Point mutations in a minibinder against a SWIM-type domain-containing protein

The starting design is a helical minibinder of 86 residues that lays its fourth helix across a largely nonpolar surface of a SWIM-type domain-containing protein from Pentapetalae. The structures and outcomes described here are all computed, and none is measured.

Target sequence: MESLPSSSSNHHNHHHHRYRRLTPTQPLADRIFRALSHHLLLLHRRDTTFYVLGATCNVYTVTISTTPSCSCPDRTTPCKHILFVLIRVLGVSIDDTCLYRRRLRPRHLQRLLNLPISTEVLATSEVREMFHQLFSQQPKRSSPVIIKVSL

Starting design: MTKEEFDKEFAELMKEYDELAKNPDPKNIKKFEKLKKRIQEVAKRFKEDEDAKKDPEVLMEANFKLQMLLYLVEEKIKKLKKKKKQ

Modelled complex:
């Protein structure tokens, strides 16, 4: 049985090796694919804040700043709602290393936020208008719009 | 119920809400409570629809519309009960 070169000779593939080493990609890549398989819709954008409708009909507030954040109870960062906004709304490639960083570079952030958003994942105009009406009725004290009514 | 039947029923629920909300009167609290129950009935029937289950985004948006309307109804009830208490 000839000894196969199964020992780590990854040097001739160092562009693949660097991507895998720069990103702890398997757990995050799996999370990205699972997040994209969920039915999420964009309700509204206000500057750097995005309001995302989830499958359980909760509304999540996602802020895309140098330290992206989300109002969901999941404290994993980035959560699926942040990933949804970056990838499906702002058009970030699933291969982009910014998905793996704790902070976004300010110039990259400005470029992303100034590009047109994708309309593919917008909720229908009727739903967006209903949300806008409720959002405008909220008290002046700032709190995320979370609508939880038992059906 | 089908998507088309849902759209018709939701439009009727919304119309009734609009009429009640134009003249906020504590005497209408019972009418708002009845509207609340009708919203919940429509939600139950649509959730059980086999065709709606095949299109999750249609189901998701329909449920959201009903939750938003139910929220509006409950807020009106709270506000009217507050006035009655004075």
């Amino acid at each position: 049985m000839e000894s196969l070169p199964s020992s780590s000779s990854n040097h001739h593939n160092h562009h693949h090796h660097r991507y895998r080493r720069l990103t702890p990609t398997q757990p995050l890549a799996d999370r990205i694919f699972r997040a994209l398989s969920h039915h999420l819709l964009l309700l509204h954008r206000r500057d750097t804040t995005f309001y995302v409708l989830g499958a359980t009909c909760n509304v999540y507030t996602v802020t895309i700043s140098t330290t992206p954040s989300c109002s969901c109870p999941d404290r994993t960062t980035p959560c699926k709602h942040i990933l949804f906004v970056l990838i499906r709304v702002l058009g970030v490639s699933i291969d982009d290393t910014c998905l793996y960083r704790r902070r976004l570079r300010p110039r990259h952030l400005q470029r992303l936020l100034n590009l047109p958003i994708s309309t593919e994942v917008l909720a229908t105009s009727e739903v967006r208008e209903m949300f806008h009406q409720l959002f405008s009725q909220q008290p002046k004290r700032s709190s995320p719009v979370i609508i939880k009514v038992s059906l | 119920m089908t998507k088309e039947e849902f759209d018709k029923e939701f439009a009727e629920l919304m119309k009734e809400y609009d009429e009640l909300a134009k003249n906020p009167d504590p005497k209408n609290i019972k009418k708002f409570e009845k509207l609340k129950k009708r919203i919940q009935e429509v939600a139950k029937r649509f959730k059980e629809d086999e065709d709606a289950k095949k299109d999750p985004e249609v189901l998701m948006e329909a449920n959201f519309k009903l939750q938003m309307l139910l929220y509006l109804v409950e807020e009106k009830i709270k506000k009217l009960k507050k006035k009655k208490k004075q």

Binder P56 and E57 sit at target H39, and binder M60 lies over target H39 to L41 and L53 to A55. Binder F64 reaches between target strands (L43, L53, V59) and a target helix (V127, F131). Binder E61 hydrogen-bonds to target T124, and binder K65, M68, Y71 and L72 follow the target helix from E126 to L134. From the first and second binder helices, F10 meets target M130 and A43 meets target L151. Mutations always refer to the binder, and each step modifies the running best, initially the starting design.

Step 1, A43L/L72A, gives a poorer predicted binder. The variant cannot be placed reliably on the target. Leucine adds bulk where A43 met target L151, while alanine shortens the side chain lying against target L134, and either crowding or lost contact could be responsible.

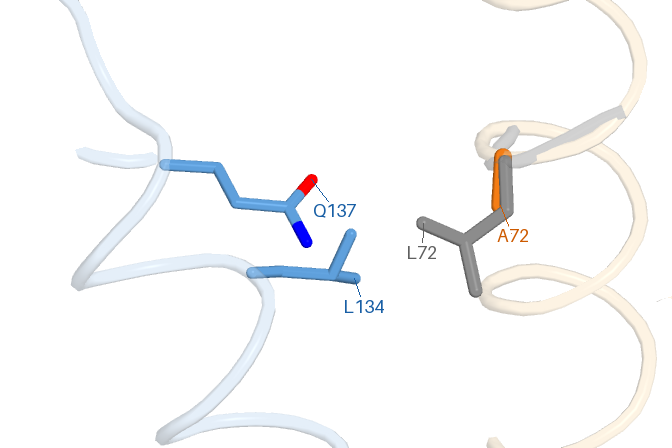
L72A near target L134 and Q137, overlaid on the earlier pose, with the old side chain gray, the new one orange and target residues blue. Only one of the repeated predictions is pictured each time, with dashes for its possible hydrogen bonds; the text goes by what most predictions agree on, which may be fewer bonds.

In step 2, K65M leaves the modelled interface about as good as before and is not retained. Methionine keeps the lysine's contacts with target E126, V127 and M130 but gives up the salt bridge to E126. That charge pair appears dispensable, perhaps because a nonpolar chain compensates.

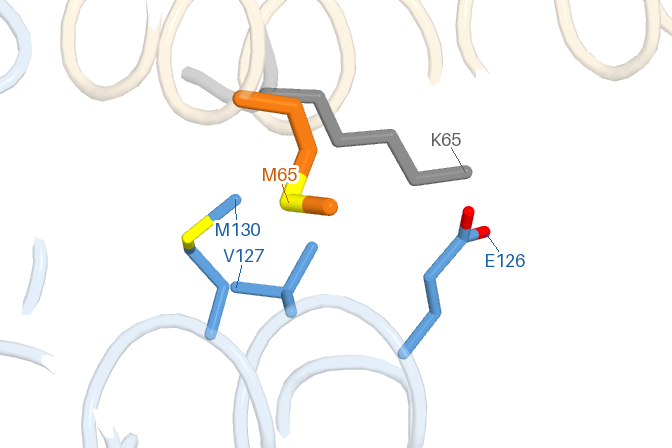
K65M beside target E126, V127 and M130.

With M60S/F64I/E74D in step 3, the design is predicted to bind more weakly. No dependable pose emerges. E74 had no consistent target contact, so the likelier cause is the shrinking of M60 and F64, which together covered the nonpolar patch around target L41, L53 and V127.

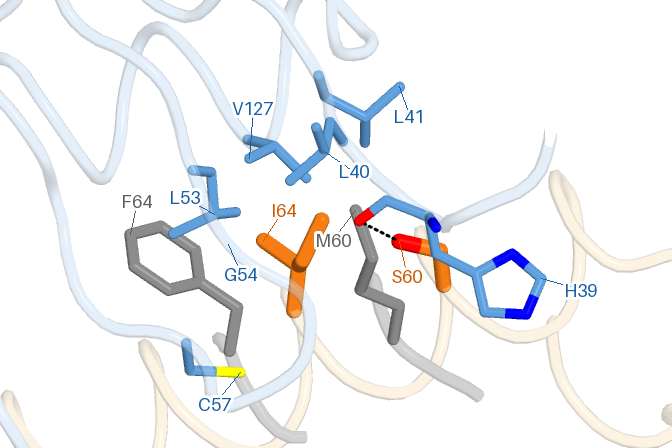
F64I and M60S with target H39, L41, L53 and V127.

Step 4 introduces P56R/Q67G, and predicted binding is essentially unchanged. Arginine meets target H39 as proline did. Q67 only grazed target T56, C57, I147 and V149, and glycine still brushes V149, so there was probably little to lose. The starting design stays.

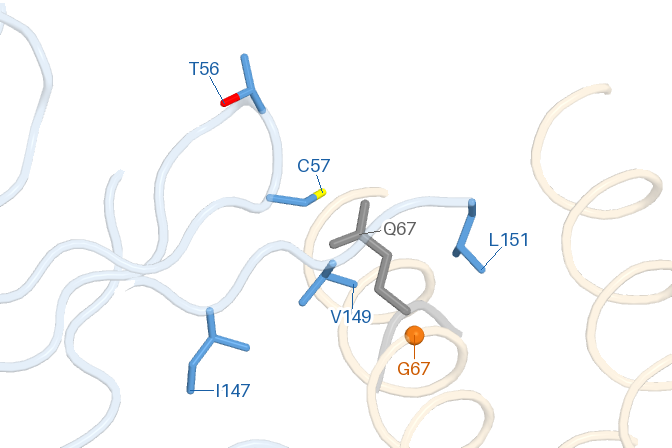
Q67G near target T56, C57, I147 and V149.

The mutations of step 5 are P56D/E61Y/F64M, and the modelled interface deteriorates. The binder's position becomes uncertain. Tyrosine replaces the glutamate bonded to target T124 with a bulky ring, methionine removes the ring beside target L53 and F131, and aspartate brings a charge next to target H39. Their effects cannot be separated.

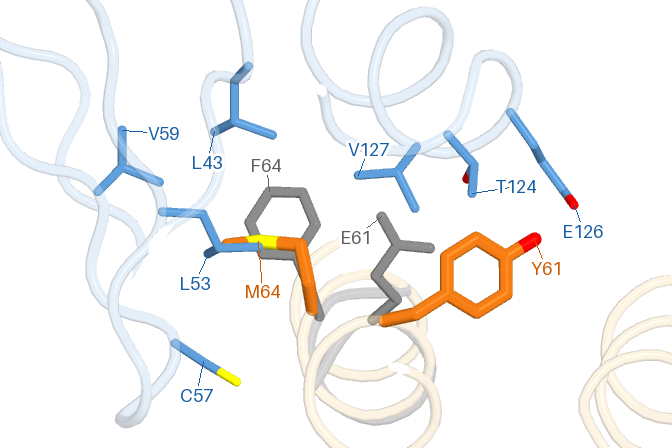
F64M and E61Y, overlaid on the earlier pose, among target L43, L53, T124 and V127.

E61D/Y71L, in step 6, is a poorer predicted binder. Its placement is unresolved. Aspartate keeps the charge but may be too short to reach target T124, and leucine may not span target L134 and I147 as tyrosine did.

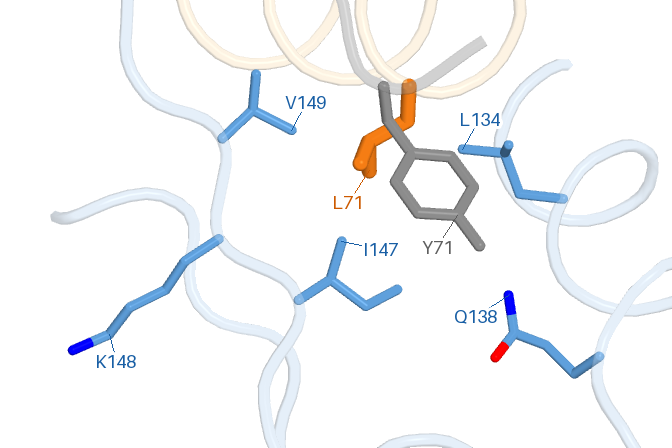
Y71L with target L134, Q138, I147 and V149.

Step 7 makes N63S/F64L, which is predicted to bind more weakly. The complex has no well-defined arrangement. N63 was only marginally in touch with target C57 and L151, so suspicion falls on leucine, which probably fills the space between target strands and helix less completely than phenylalanine.

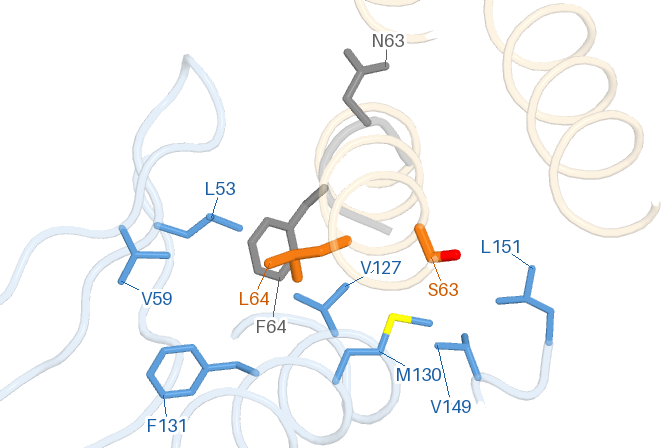
F64L and N63S with target L53, V59, F131 and L151.

In step 8, L72M yields a much better predicted binder and becomes the running best. Methionine lies against target L134, just as leucine did. Its longer, unbranched chain may settle more easily there, but the unchanged partner does not explain the size of the gain.

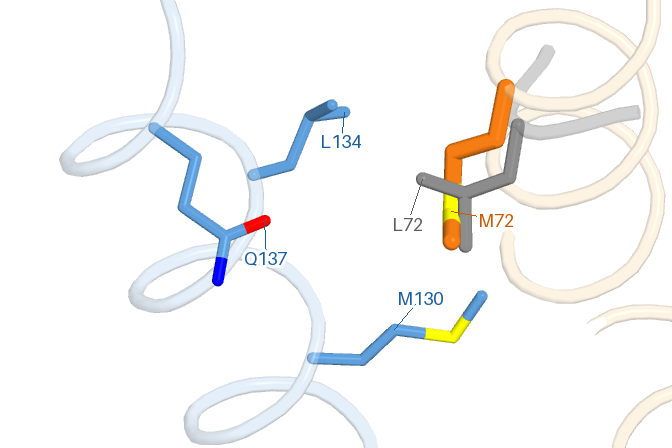
L72M beside target M130, L134 and Q137.

Step 9 applies E57Q/M68D/L70I, and the modelled interface deteriorates sharply. No trustworthy pose remains. M68 lay among target M130, F131, L134 and I147, where burying a carboxylate should be costly. This seems a likelier cause than the milder changes at E57, beside target H39, and L70, beside target V149.

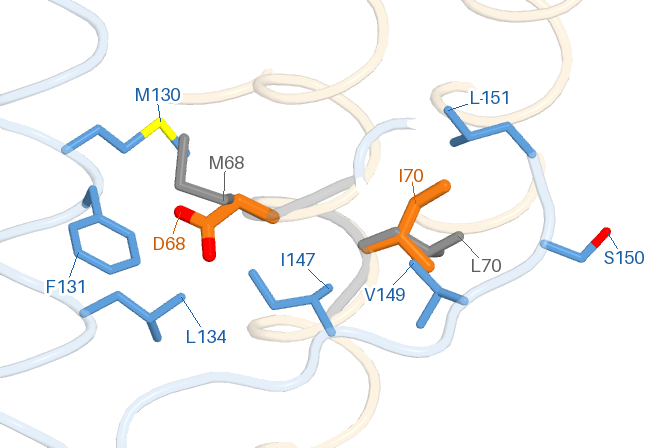
M68D and L70I, overlaid on the earlier pose, near target M130, F131, L134 and V149.

For E61Q/K65M in step 10, predicted binding is weaker. Glutamine keeps the hydrogen bond to the backbone of target T124 but loses the glutamate's other bond and packing there. M65 again forgoes the salt bridge to target E126, and binder Y71 leaves target L134. These losses may add up.

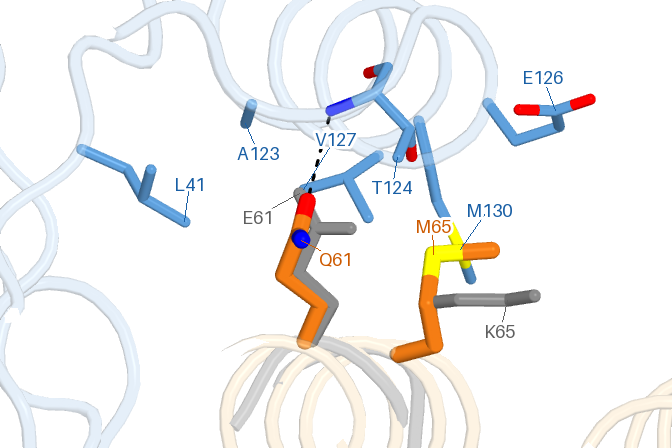
E61Q and K65M with target T124, E126, V127 and M130.

With K65M/Q67I/K78E in step 11, the modelled interface improves, and all three mutations are carried forward. In the running best, Q67 had hydrogen-bonded to the backbone of target I147 and touched target V149. Isoleucine instead rests against target C57 and L151, plausibly a good match for these nonpolar side chains. M65 keeps the lysine's neighbours without its salt bridge, and position 78 stays clear of the target. The step alone cannot apportion the gain.

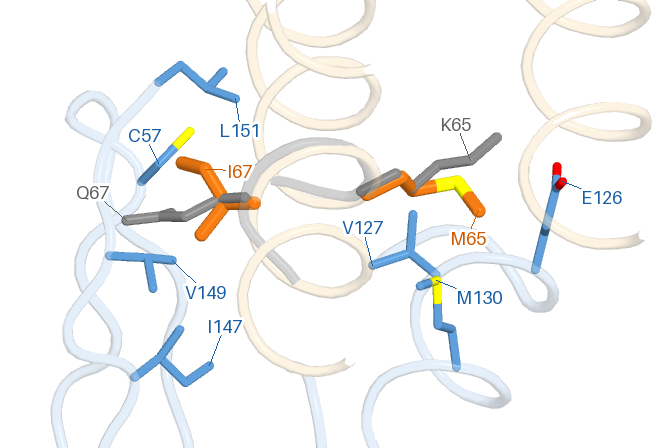
Q67I and K65M with target C57, E126, M130 and L151.

Step 12, M60V/I67L/L69F, is predicted to bind far more weakly. Valine retains target L53 and A55 but no longer reaches H39, L41 or G54. L67 adds target I147 and V149, while F69, like leucine, only skims target M130. Binder M68 trades target F131 for I147, binder F64 loses target C57, and binder E57 loses its hydrogen bond to target H39, suggesting that the helix sits differently.

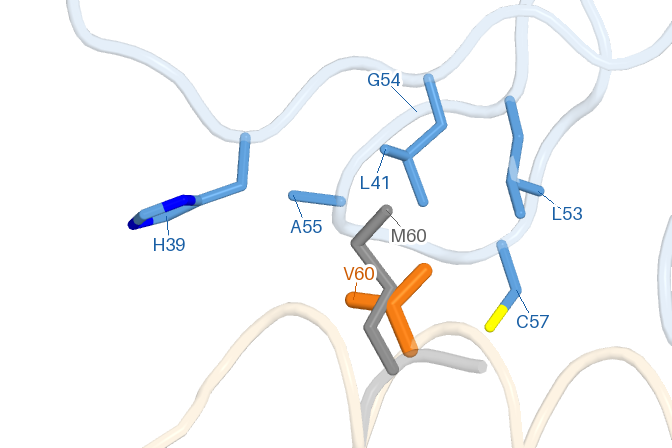
M60V among target H39, L41, L53 and A55.

I39F/F64W/L66D, in step 13, makes a much poorer predicted binder. The model finds no convincing placement. Tryptophan may be too large for the pocket F64 filled, and aspartate puts a charge where L66 met target L151. Phenylalanine also adds bulk at binder position 39, on the fringe of that same target leucine.

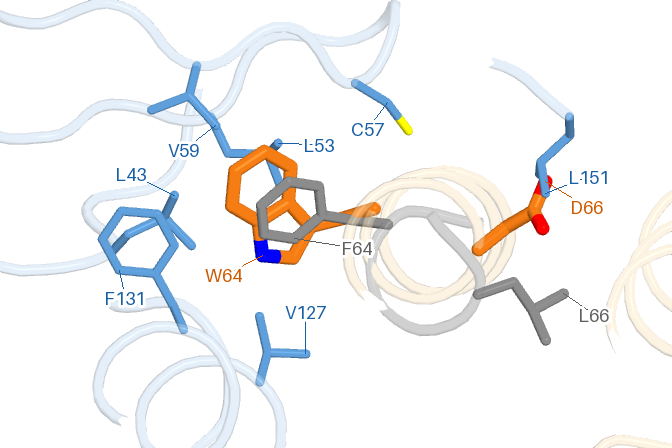
F64W and L66D, overlaid on the earlier pose, with target L43, L53, F131 and L151.

Step 14 combines A43G/I67L/L69V, and the modelled interface deteriorates markedly. Glycine loses the alanine's contact with target L151, and position 69 stays peripheral to target M130. L67 adds target V149 and S150, yet binder F64, M68 and Y71 lose target C57, F131 and L134, respectively. Extra contacts along the target's tail apparently do not offset the central losses.

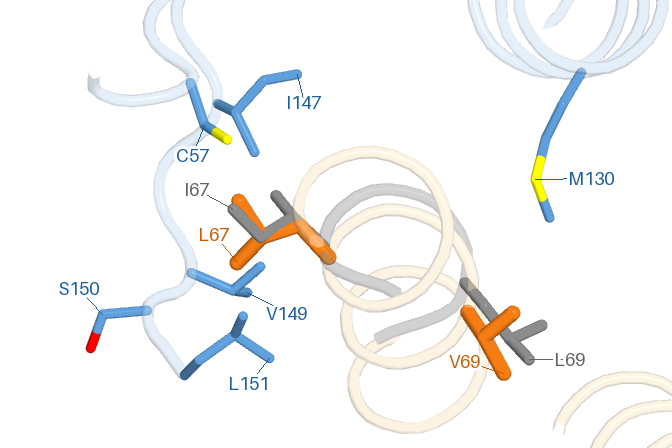
I67L and L69V with target C57, M130, V149 and L151.

In step 15, F64L/I67L/Y71F is predicted to bind much more weakly. L64 keeps only target L43 and L53, losing C57, V59, V127, F131 and I147, which supports the idea that leucine underfills this pocket. L67 exchanges target C57 for V149, while binder N63 picks up C57. F71 gains target V145 but loses I147 and, lacking a hydroxyl, the hydrogen bond to target Q138.

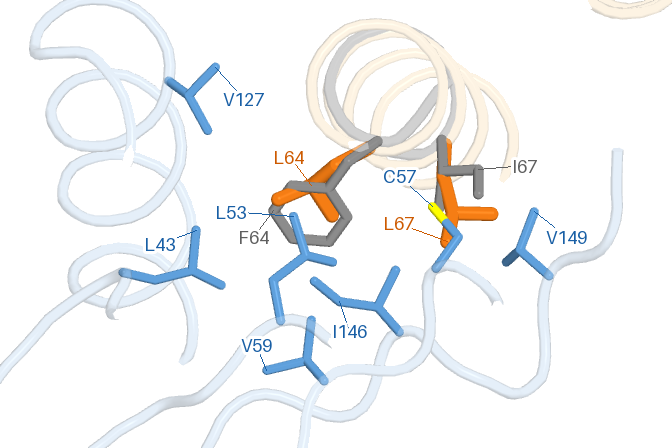
F64L and I67L with target L43, L53, C57 and V149.

Step 16 tests E61L/F64Y, a far poorer predicted binder. Its position on the target is undetermined. The leucine side chain cannot hydrogen-bond to target T124, and tyrosine would push a hydroxyl into the nonpolar pocket around target L43, L53 and V59. Either could account for the result.

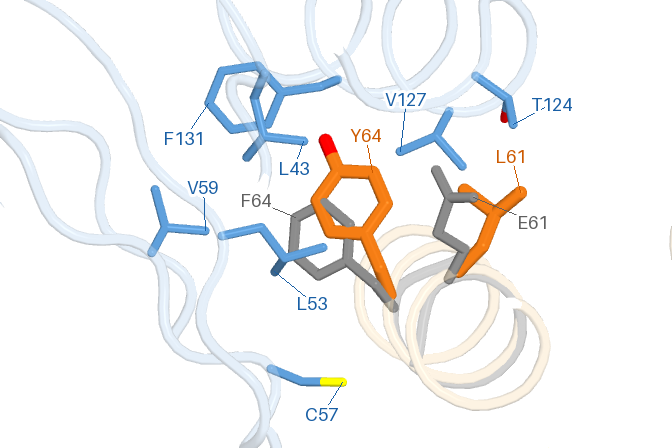
F64Y and E61L, overlaid on the earlier pose, with target L43, L53, V59 and T124.

With T2N/E61Q in step 17, the design is predicted to bind more tightly and becomes the running best. Position 2, in a loop, has no regular target contact before or after. Q61 keeps target L41, A123, V127 and the backbone bond to T124, but loses its other T124 contacts, as in step 10. The contacts do not explain the opposite outcomes, which may reflect the accompanying mutations.

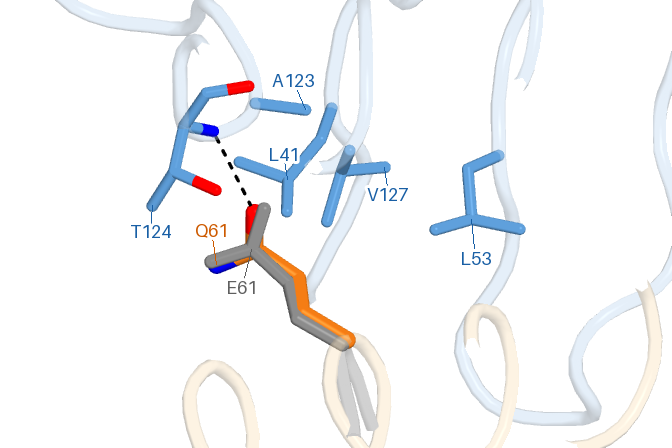
E61Q with target L41, A123, T124 and V127.

Step 18 is the reversion I67Q, and the modelled interface deteriorates severely. Glutamine still touches target C57 and L151, but binder F64 loses target C57 and I147, and binder M68 loses target F131. This single mutation shows that isoleucine matters in this background, possibly by holding its neighbours in place.

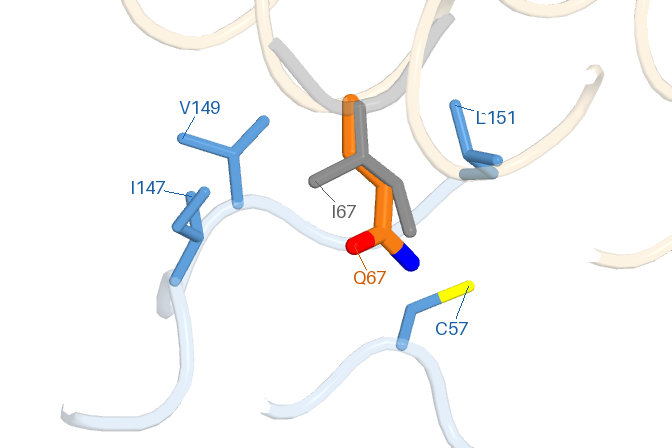
I67Q near target C57, I147, V149 and L151.

For M14F/Q61V/L69E in step 19, predicted binding is far weaker. No reliable complex is obtained. Valine cannot supply the glutamine's hydrogen bond to target T124. M14 and L69 only bordered target M130, although a new ring or charge there could also interfere.

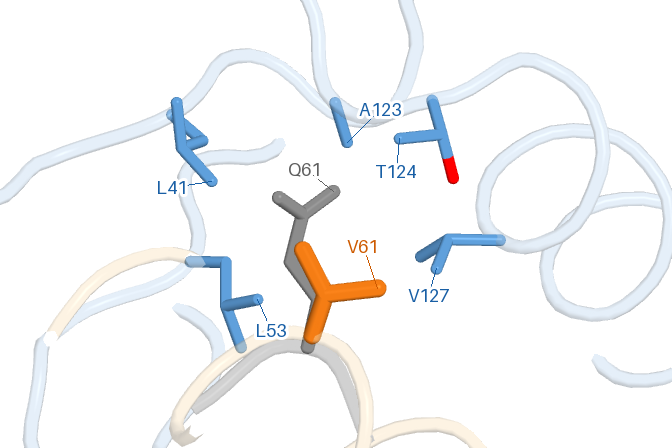
Q61V, overlaid on the earlier pose, near target L41, A123, T124 and V127.

The best design overall is that of step 17, carrying T2N/E61Q/K65M/Q67I/L72M/K78E. It is a much better predicted binder than the starting design, and its interface is modelled with confidence.

Final design: MNKEEFDKEFAELMKEYDELAKNPDPKNIKKFEKLKKRIQEVAKRFKEDEDAKKDPEVLMQANFMLIMLLYMVEEKIEKLKKKKKQ

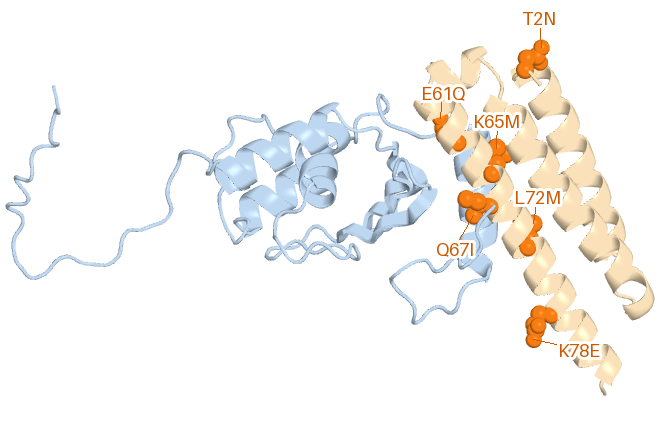
The whole final complex, with the target pale blue, the binder pale orange and side chains that differ from the start as orange spheres.

Against this target, the predictions favor a helix with a closely fitted nonpolar face. At its centre, binder F64 fills the pocket around target L43, L53, V59, V127 and F131. Every variant replacing it fared worse, though each carried other mutations. On either side, long nonpolar chains appear to suit binder position 60, over target L41 and L53, and position 68, against target M130, F131 and L134. Single mutations support isoleucine over glutamine at binder position 67, beside target C57 and L151, and methionine over leucine at 72, although M72 is not among the final model's clear contacts.

At the edges, the predictions favor glutamine or glutamate at binder position 61, long enough to hydrogen-bond to the backbone of target T124, and tyrosine at 71, whose hydroxyl reaches target Q138. Binder position 65 accepts methionine without a salt bridge, and binder A43, L66 and L70 provide nonpolar cover for the target's tail. The changes to avoid, judged mostly from combined mutations, are shortening binder M60, resizing or hydroxylating F64, putting aspartate at 66 or 68, and exchanging I67 for leucine, even where that adds contacts.